Substitutions in a minibinder against a RING-type domain-containing protein

The target is a RING-type domain-containing protein from Thalassiosira oceanica.

Target sequence: MGQPCRGRVVLGAAADIEKLRGNDQPGMKICGACVRALPDGSYNEEQRARRQSIRRCEECVVAGNQLVLMKEGRSRSEGDDCPICQLPLPLDVNQSMFKVCCMKRVCNGCILAARKRGMDDCPFCRTPTPTTDSQILAMIQKRVLAGDPVAIYFLGTKNEYGEYGLERDVTRAVELYERAAELGVSGANYNLGALHAQGEDVAKDMAKAIRHYEAAAMGGYVSARYVLGYVAYNAGNNDLAL

Starting binder sequence: NEDIENLTIEEAMEIIFNTMIKLARRIQHQIDTDDGNSQAKKKAKSILKLIEKLFEILIKLLILIKEQEEQ

Predicted structure:
Amino acid sequence: MGQPCRGRVVLGAAADIEKLRGNDQPGMKICGACVRALPDGSYNEEQRARRQSIRRCEECVVAGNQLVLMKEGRSRSEGDDCPICQLPLPLDVNQSMFKVCCMKRVCNGCILAARKRGMDDCPFCRTPTPTTDSQILAMIQKRVLAGDPVAIYFLGTKNEYGEYGLERDVTRAVELYERAAELGVSGANYNLGALHAQGEDVAKDMAKAIRHYEAAAMGGYVSARYVLGYVAYNAGNNDLAL
Amino acid sequence: NEDIENLTIEEAMEIIFNTMIKLARRIQHQIDTDDGNSQAKKKAKSILKLIEKLFEILIKLLILIKEQEEQ
């Protein structure tokens, strides 16, 4: 498992990331490590050719200073970039927000910047922020009709917990989770595993529960791995449990 | 149902483990469906990490108890 670079202490990191959102200016490039705007001569030829988020001035190269985004544990793949600022999204999903209206993940910096400008719609797709549970539910249901796997999973959770004005309906939740699981949503497998293992709302079926927990564990649900360990312990296989 | 005084260690641990699964699911639901970067979401992620460590500890404890009984 990848570990984020040892980060800066606290408030400086947010300000440093904000400076990286600025564009280069004529004759001046922003260093990805010290975040200063410096003349082109402050960079060797290789570094001048790099995009802003990964270039370092010569001073920082010599000092061995890490890129701000590496210190903050951000992804390096351009495919995992925030659709607004084009900077890599944090590996920690807590530092970004999934927007149900457009099914895009937006970094917290862009969310905050939009709020500071007084925007009350989605900063990417401009869908107005819903103000009622009925509006939120309608938005999710529209995406469910389009076959979006994450939306199908979300609607399943709303039926299971009785949220957004829905009454609790675990039978419907299981149907939605089964569709989402077939489409590769690991959270749906995790929930199906738990429901079949406990047998409180659906008939207990440990064989089915294990299959779903195995799929969830392969998708990164650590809690599913420990449930499988407990199952192995009960079967007398301590090596597998550990 | 059953008195706590009448539970075996194994039965008590099963209840604890199932309760932890339910708690982990509720916290994961909050993480998955909360659309803000509220302090509650950040705290929920931290709590889930602690629950995951507790799962590991509980499995190790169960194995140790079995080894003691087999002496």
């Amino acid at each position: 498992m990848g570990q984020p670079c040892r980060g800066r202490v606290v408030l400086g990191a947010a300000a440093d990331i904000e400076k990286l959102r600025g564009n280069d200016q004529p004759g001046m490039k922003i260093c990805g490590a010290c975040v200063r705007a410096l003349p082109d001569g402050s960079y060797n030829e290789e570094q001048r050719a790099r995009r802003q988020s990964i270039r370092r001035c010569e001073e920082c190269v010599v000092a061995g200073n890490q890129l701000v985004l590496m210190k903050e544990g951000r992804s390096r793949s351009e495919g995992d970039d925030c659709p607004i600022c084009q900077l890599p999204l944090p590996l920690d999903v807590n530092q970004s927000m999934f927007k149900v209206c457009c099914m895009k993940r937006v970094c917290n910096g862009c969310i905050l910047a939009a709020r500071k400008r007084g925007m009350d719609d989605c900063p990417f797709c401009r869908t107005p922020t819903p103000t009622t549970d009925s509006q939120i539910l309608a938005m999710i249901q529209k995406r469910v009709l389009a076959g979006d796997p994450v939306a199908i999973y979300f609607l399943g959770t709303k039926n299971e917990y009785g949220e957004y004005g829905l009454e609790r309906d675990v039978t419907r939740a299981v149907e939605l989770y089964e569709r989402a699981a077939e489409l590769g949503v690991s959270g749906a497998n995790y929930n199906l595993g738990a429901l079949h293992a406990q047998g409180e709302d659906v008939a207990k079926d440990m064989a089915k529960a294990i299959r779903h927990y195995e799929a969830a564990a392969m998708g990164g649900y650590v809690s599913a791995r420990y449930v499988l360990g407990y199952v192995a312990y009960n079967a007398g296989n301590n090596d597998l449990a550990l | 149902n059953e008195d706590i005084e009448n539970l075996t260690i194994e039965e008590a641990m099963e209840i604890i483990f199932n309760t932890m699964i339910k708690l982990a699911r509720r916290i994961q639901h909050q993480i998955d469906t909360d659309d803000g970067n509220s302090q509650a979401k950040k705290k929920a992620k931290s709590i889930l990490k602690l629950i995951e460590k507790l799962f590991e500890i509980l499995i190790k404890l169960l194995i140790l108890i079995k080894e003691q009984e087999e002496q």

All structures and outcomes described here are computed predictions, and none has been verified by measurement.

Would R25Y+Q28K+K41Q strengthen how the binder grips the target? No, the predicted grip weakens, so the starting sequence remains the working design. In the binder's first helix, Tyr25 keeps arginine's packing but trades a salt bridge with target Glu160 for a hydrogen bond and loses the bond to Asn191. Binder Lys28 hydrogen-bonds to target Tyr221 but leaves Tyr190, while the binder's Gln41 gives up only glancing contacts. The lost charge pairing may matter, though no substitution is isolated.

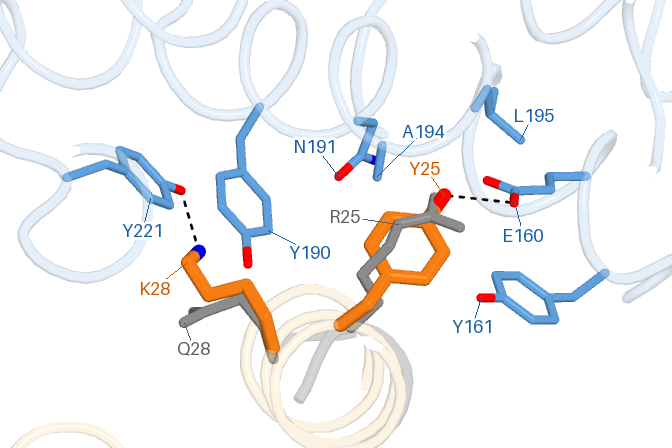
R25Y+Q28K near target Glu160, Tyr190, Asn191 and Tyr221, with old side chains gray, new ones orange and target residues blue. These views use one predicted model apiece and draw its polar contacts as dashes; some don't hold up in repeat predictions, and the text doesn't count them.

Could E56F give the binder a tighter hold on the target? No, the modelled hold is looser. Glu56, in the binder's second helix, rests against target Tyr226, whereas phenylalanine finds no lasting partner. Binder Gln28 and Glu52 also lose their packing, suggesting that the bulky ring disturbs how the helices sit.

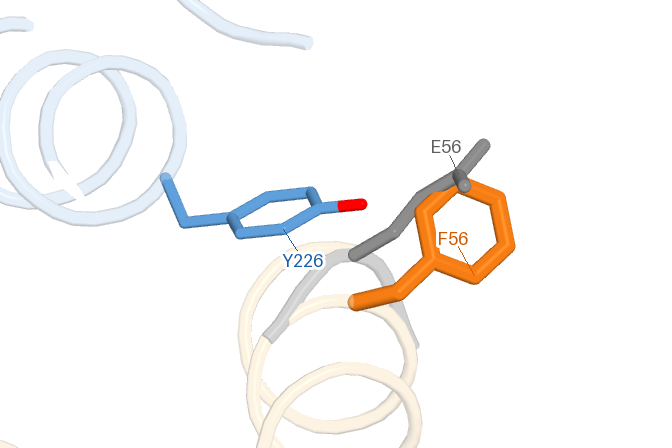
E56F beside target Tyr226.

If K22Q+N37H+K66V were adopted, would it be worth keeping? No, predicted binding declines. Binder Gln22 still meets target Gln198 but lacks the charge for lysine's salt bridge with Glu200. Binder Val66 stays against target Tyr233 but loses the hydrogen bond to its backbone, and binder loop position 37 remains peripheral. Removing polar links from both helices plausibly explains the decline.

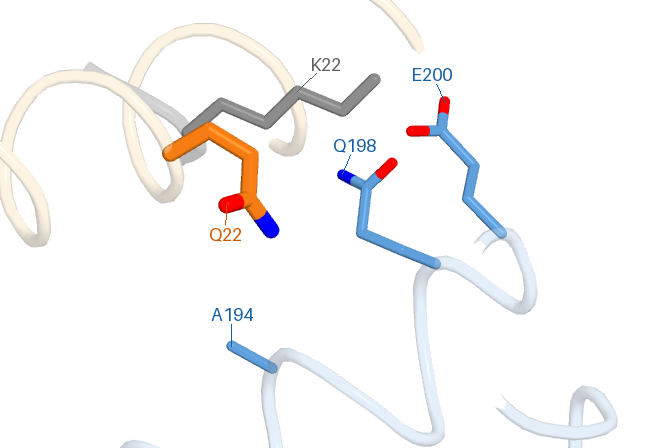
K22Q near target Gln198 and Glu200.

Does K22R+F55M+K66L strengthen or weaken the complex? It weakens the predicted complex. Binder Arg22 keeps the salt bridge with target Glu200 but leaves Gln198. Binder Met55 only grazes target Tyr226, where phenylalanine packed, and binder Leu66 loses the hydrogen bond to the backbone of target Tyr233. Contacts shift elsewhere too, so the cause is uncertain, though this mutant and the previous one both remove a hydrogen-bond donor at position 66.

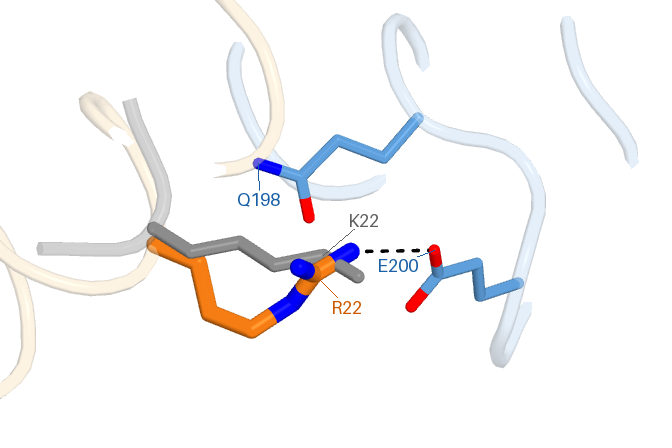
K22R near target Gln198 and Glu200.

Would I21L strengthen the binder's grip? No, predicted binding stays roughly where it was, and binder Ile21 is retained. Both side chains lie against target Val227, so this hydrophobic contact seems to tolerate a change in branching.

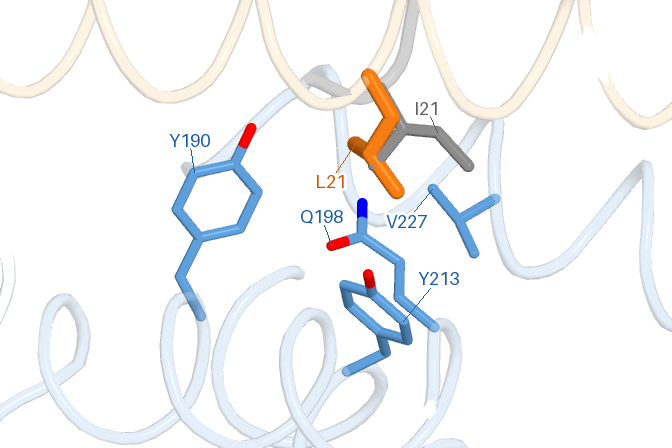
I21L with target Val227 and nearby Tyr190, Gln198 and Tyr213.

Could Q28M+L62V+I63N give a tighter hold? No, a looser hold is predicted. Binder Met28 leaves target Tyr190 and Tyr221 for Val93. The shorter binder Val62 keeps target Tyr230 but exchanges Tyr233 for Asn234, while binder Asn63 keeps target Tyr233 and loses Asn238 and Leu242. Shrinking one hydrophobic side chain and making its neighbor polar probably costs packing, and new contacts along the first helix do not rescue the mutant.

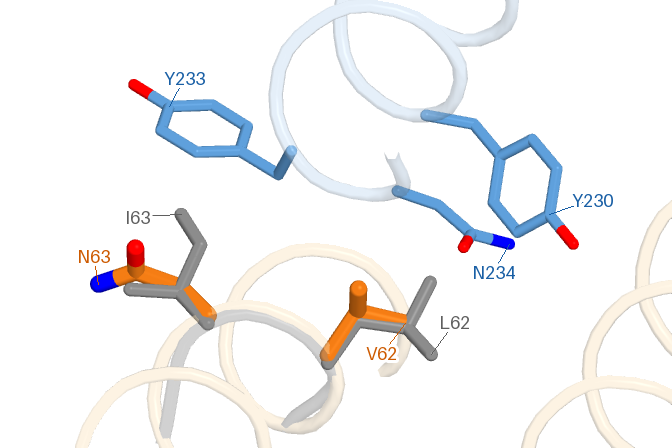
L62V+I63N near target Tyr230, Tyr233 and Asn234, with the old binder laid onto the new pose.

If E56K were adopted, would it be worth keeping for binding? Not especially; predicted binding barely changes, and binder Glu56 stays. Lysine leans on target Tyr226 as glutamate does. Since either charge is tolerated and phenylalanine is not, a flexible side chain with a polar tip may be what suits this spot.

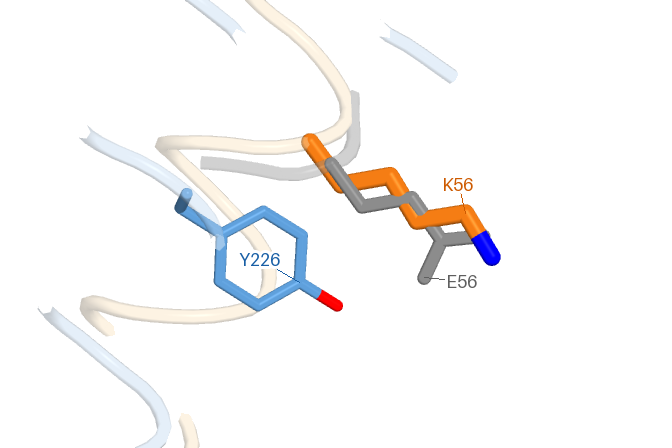
E56K beside target Tyr226.

Does R25M strengthen or weaken the complex? It does neither in the model, so binder Arg25 remains. Methionine gives up the salt bridge with target Glu160 and the hydrogen bond to Asn191, but keeps the packing on Tyr190, Asn191 and Ala194 and adds Leu195. The extra hydrophobic contact may offset the lost polar ones.

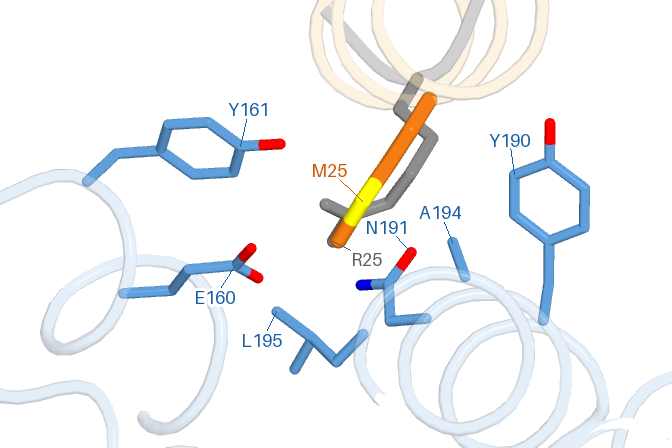
R25M among target Glu160, Tyr190, Asn191, Ala194 and Leu195.

Would N18E+I59L+K66R strengthen how the binder grips the target? Yes, it strengthens predicted binding, and this mutant becomes the working design. Binder Leu59 keeps target Gly229 and Ala241 while trading Tyr226 for Tyr233 and Leu242. Binder Arg66 preserves the hydrogen bond to the backbone of target Tyr233 and adds one to Asn238, as its broad guanidinium group allows. Binder Glu18 has no stable contact, where asparagine brushed target Gln198. The second-helix substitutions look the likelier contributors, but their effects cannot be separated.

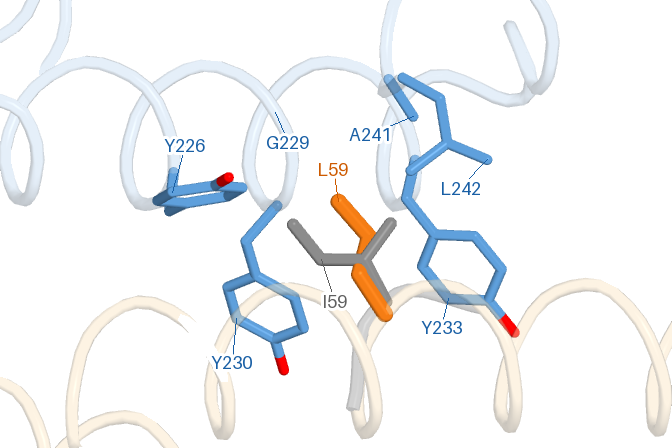
I59L among target Tyr226, Gly229, Tyr233, Ala241 and Leu242.

Could R26W+H29M+L59F tighten the hold on the target? No, the predicted hold is far looser. Binder Trp26 meets target Tyr161 as arginine did, while binder Met29 gains target Asn191 but loses histidine's hydrogen bond to Glu163. Binder Phe59 loses target Tyr233 and Leu242. Nearby, binder Glu56 loses a hydrogen bond to target Tyr226, and binder Ile63 parts from target Asn238 and Leu242. A ring at position 59 may be too bulky for the helix to seat closely, though the other substitutions could share the blame.

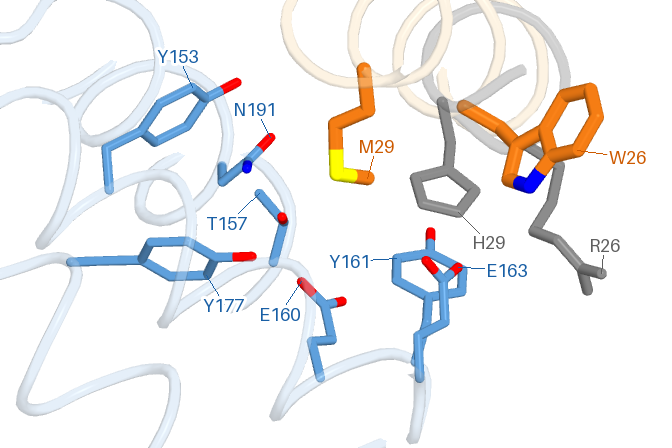
R26W+H29M near target Thr157, Tyr161, Glu163 and Asn191.

If I21M+E52N were adopted, would it be worth keeping? Yes, predicted binding improves, and both substitutions enter the working design. Binder Asn52 keeps glutamate's contact with target Val222, adds Tyr226 and hydrogen-bonds to Ser223, suggesting that a short, neutral amide fits well here. Binder Met21 still rests on target Val227, while binder Leu59 shifts from target Tyr233 and Ala241 toward Tyr230. Either substitution could be responsible for the gain.

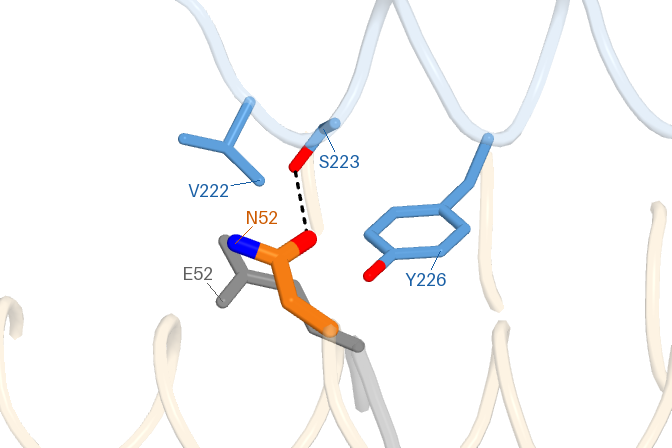
E52N beside target Val222, Ser223 and Tyr226.

Does K60V+E67G strengthen or weaken the complex? Neither, by prediction, and the working design is unchanged. Binder Val60 only skims target Leu242, where lysine packed, and binder Gly67 loses a faint contact with target Asn238. These contacts appear to contribute little.

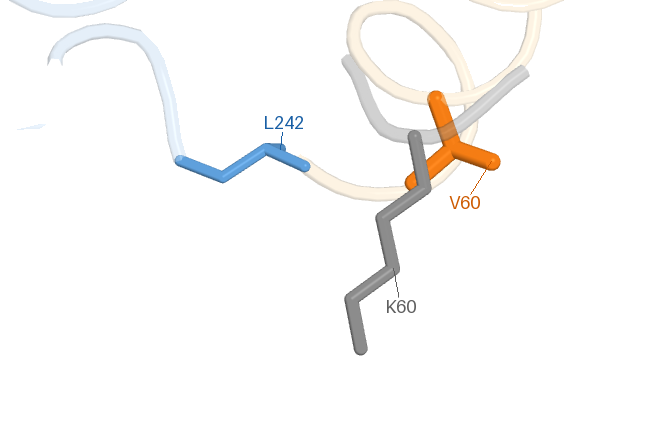
K60V beside target Leu242.

Would D32R strengthen the grip on the target? No, it weakens the computed grip. Asp32, in the binder's first helix, packs against and hydrogen-bonds to both target Tyr153 and Tyr221, whereas arginine retains only Tyr221. A compact carboxylate can accept hydrogen bonds from both tyrosine hydroxyls, an arrangement that a long, positive side chain probably cannot reproduce.

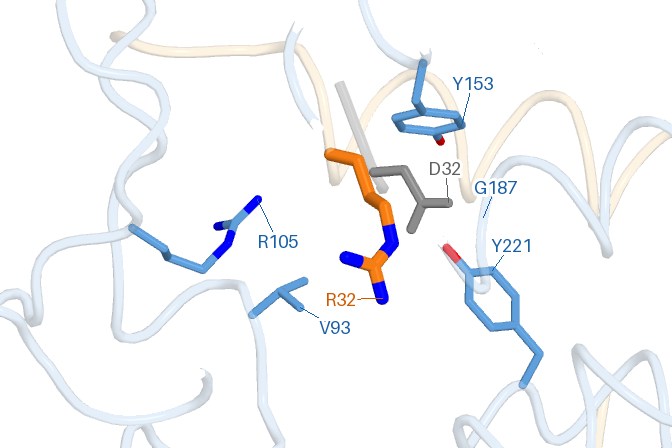
D32R near target Arg105, Tyr153 and Tyr221.

Could F55M give the binder a tighter hold? Yes, a tighter hold is predicted, and Met55 joins the working design. Like phenylalanine, it sits against target Tyr226. The gains appear on the other helix, where binder Phe17 reaches target Tyr226 and binder Glu18 and Met21 reach target Tyr230, although binder Arg25 loses its packing on target Asn191. Flexible methionine may let both helices settle around these tyrosines. The same substitution was part of the weaker K22R+F55M+K66L mutant, so its companions or the surrounding sequence can hide a benefit.

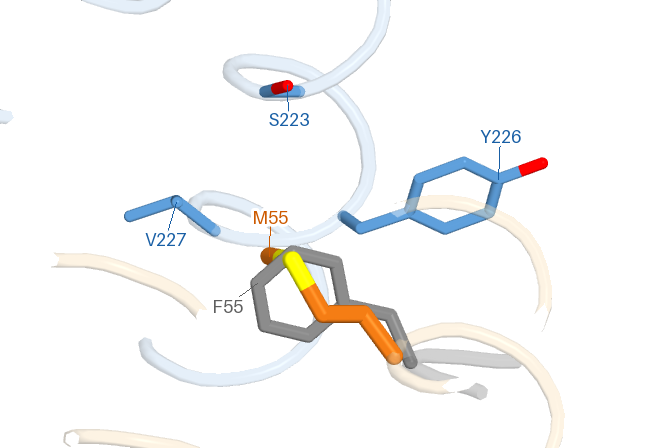
F55M near target Ser223, Tyr226 and Val227.

If K22R+R25A were adopted, would it be worth keeping? No, binding is expected to decline. Binder Arg22 keeps the salt bridge with target Glu200 and adds contact with Gln198. Binder Ala25, however, loses the polar links to target Glu160 and Asn191 and scarcely reaches Tyr190 and Ala194. Unlike methionine, alanine offers little packing in return, which is the likely cost.

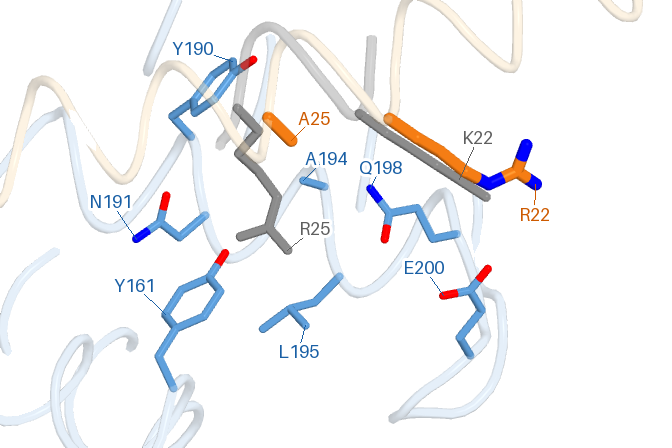
K22R+R25A near target Tyr190, Asn191, Ala194, Gln198 and Glu200.

Does K22R alone strengthen or weaken the complex? It does neither in the model, and binder Lys22 stays. Arginine again pairs with target Glu200 and touches Gln198, so either positive residue seems to serve. This points to R25A as the harmful substitution in the previous mutant.

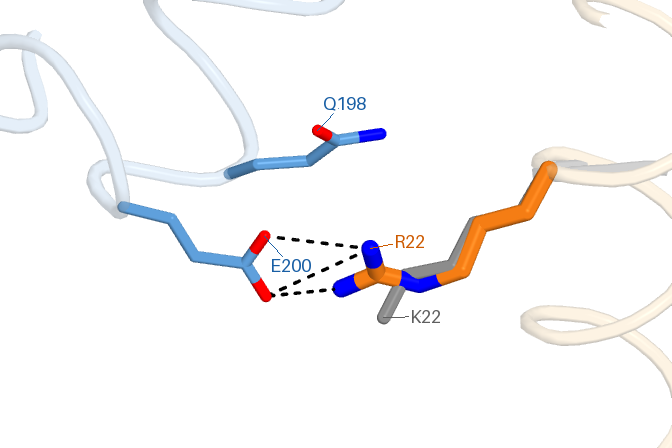
K22R beside target Gln198 and Glu200.

Would E18T+H29W strengthen the binder's grip? No, the predicted grip weakens, and the mutant is set aside. Binder Thr18 still touches target Tyr230 but lacks the hydrogen bond that glutamate now makes there. Binder Trp29 gains a hydrogen bond to target Thr157 while losing Tyr161 and the bond to Glu163. Both replacements of binder His29 lose that bond and occur in weaker mutants, which hints at its value, but neither is tested alone.

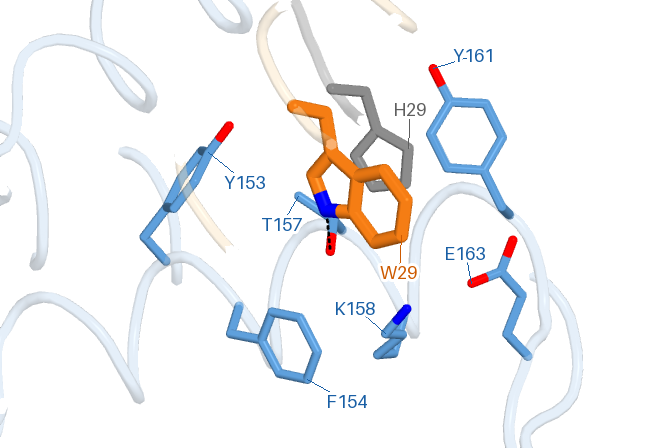
H29W near target Thr157, Tyr161 and Glu163.

The best design overall carries N18E+I21M+E52N+F55M+I59L+K66R. It is predicted to bind far better than the starting design, with a confidently modelled interface.

Final binder sequence: NEDIENLTIEEAMEIIFETMMKLARRIQHQIDTDDGNSQAKKKAKSILKLINKLMEILLKLLILIREQEEQ

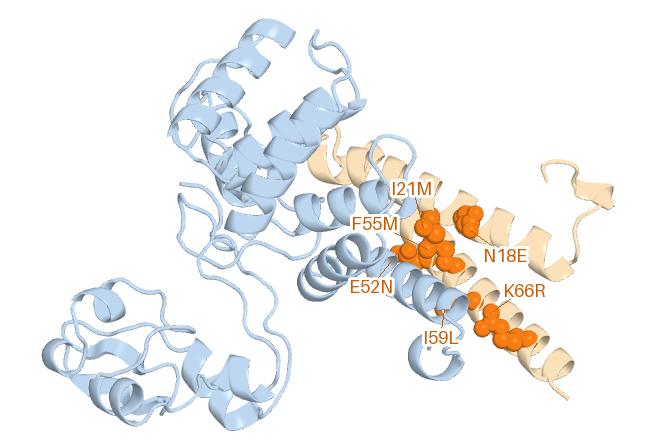
The whole final complex, with the target pale blue, the binder pale orange and side chains that differ from the start as orange spheres.

The predictions favor two binder helices fitted against the target's tyrosine-rich surface. On the first, they favor Asp32 between target Tyr153 and Tyr221, and a long side chain at position 25, arginine or methionine, over target Tyr190 and Ala194. Less directly, they support binder His29 near target Glu163 and a positive residue at position 22 facing target Glu200.

Around target Tyr226, Tyr230 and Tyr233, the predictions favor close hydrophobic packing by binder Phe17, Met21, Met55, Leu59, Leu62 and Ile63, with Met55 the only gain shown in isolation. Hydrogen bonds border this patch, from binder Glu18, Asn52 and Arg66 to target Tyr230, Ser223 and the Tyr233 backbone, respectively. The choices to avoid are arginine at binder position 32, phenylalanine at 56 and alanine at 25. Combined substitutions also suggest caution with a bulky ring at 59, less hydrophobic bulk at 62 and 63, or a side chain at 66 that cannot donate a hydrogen bond.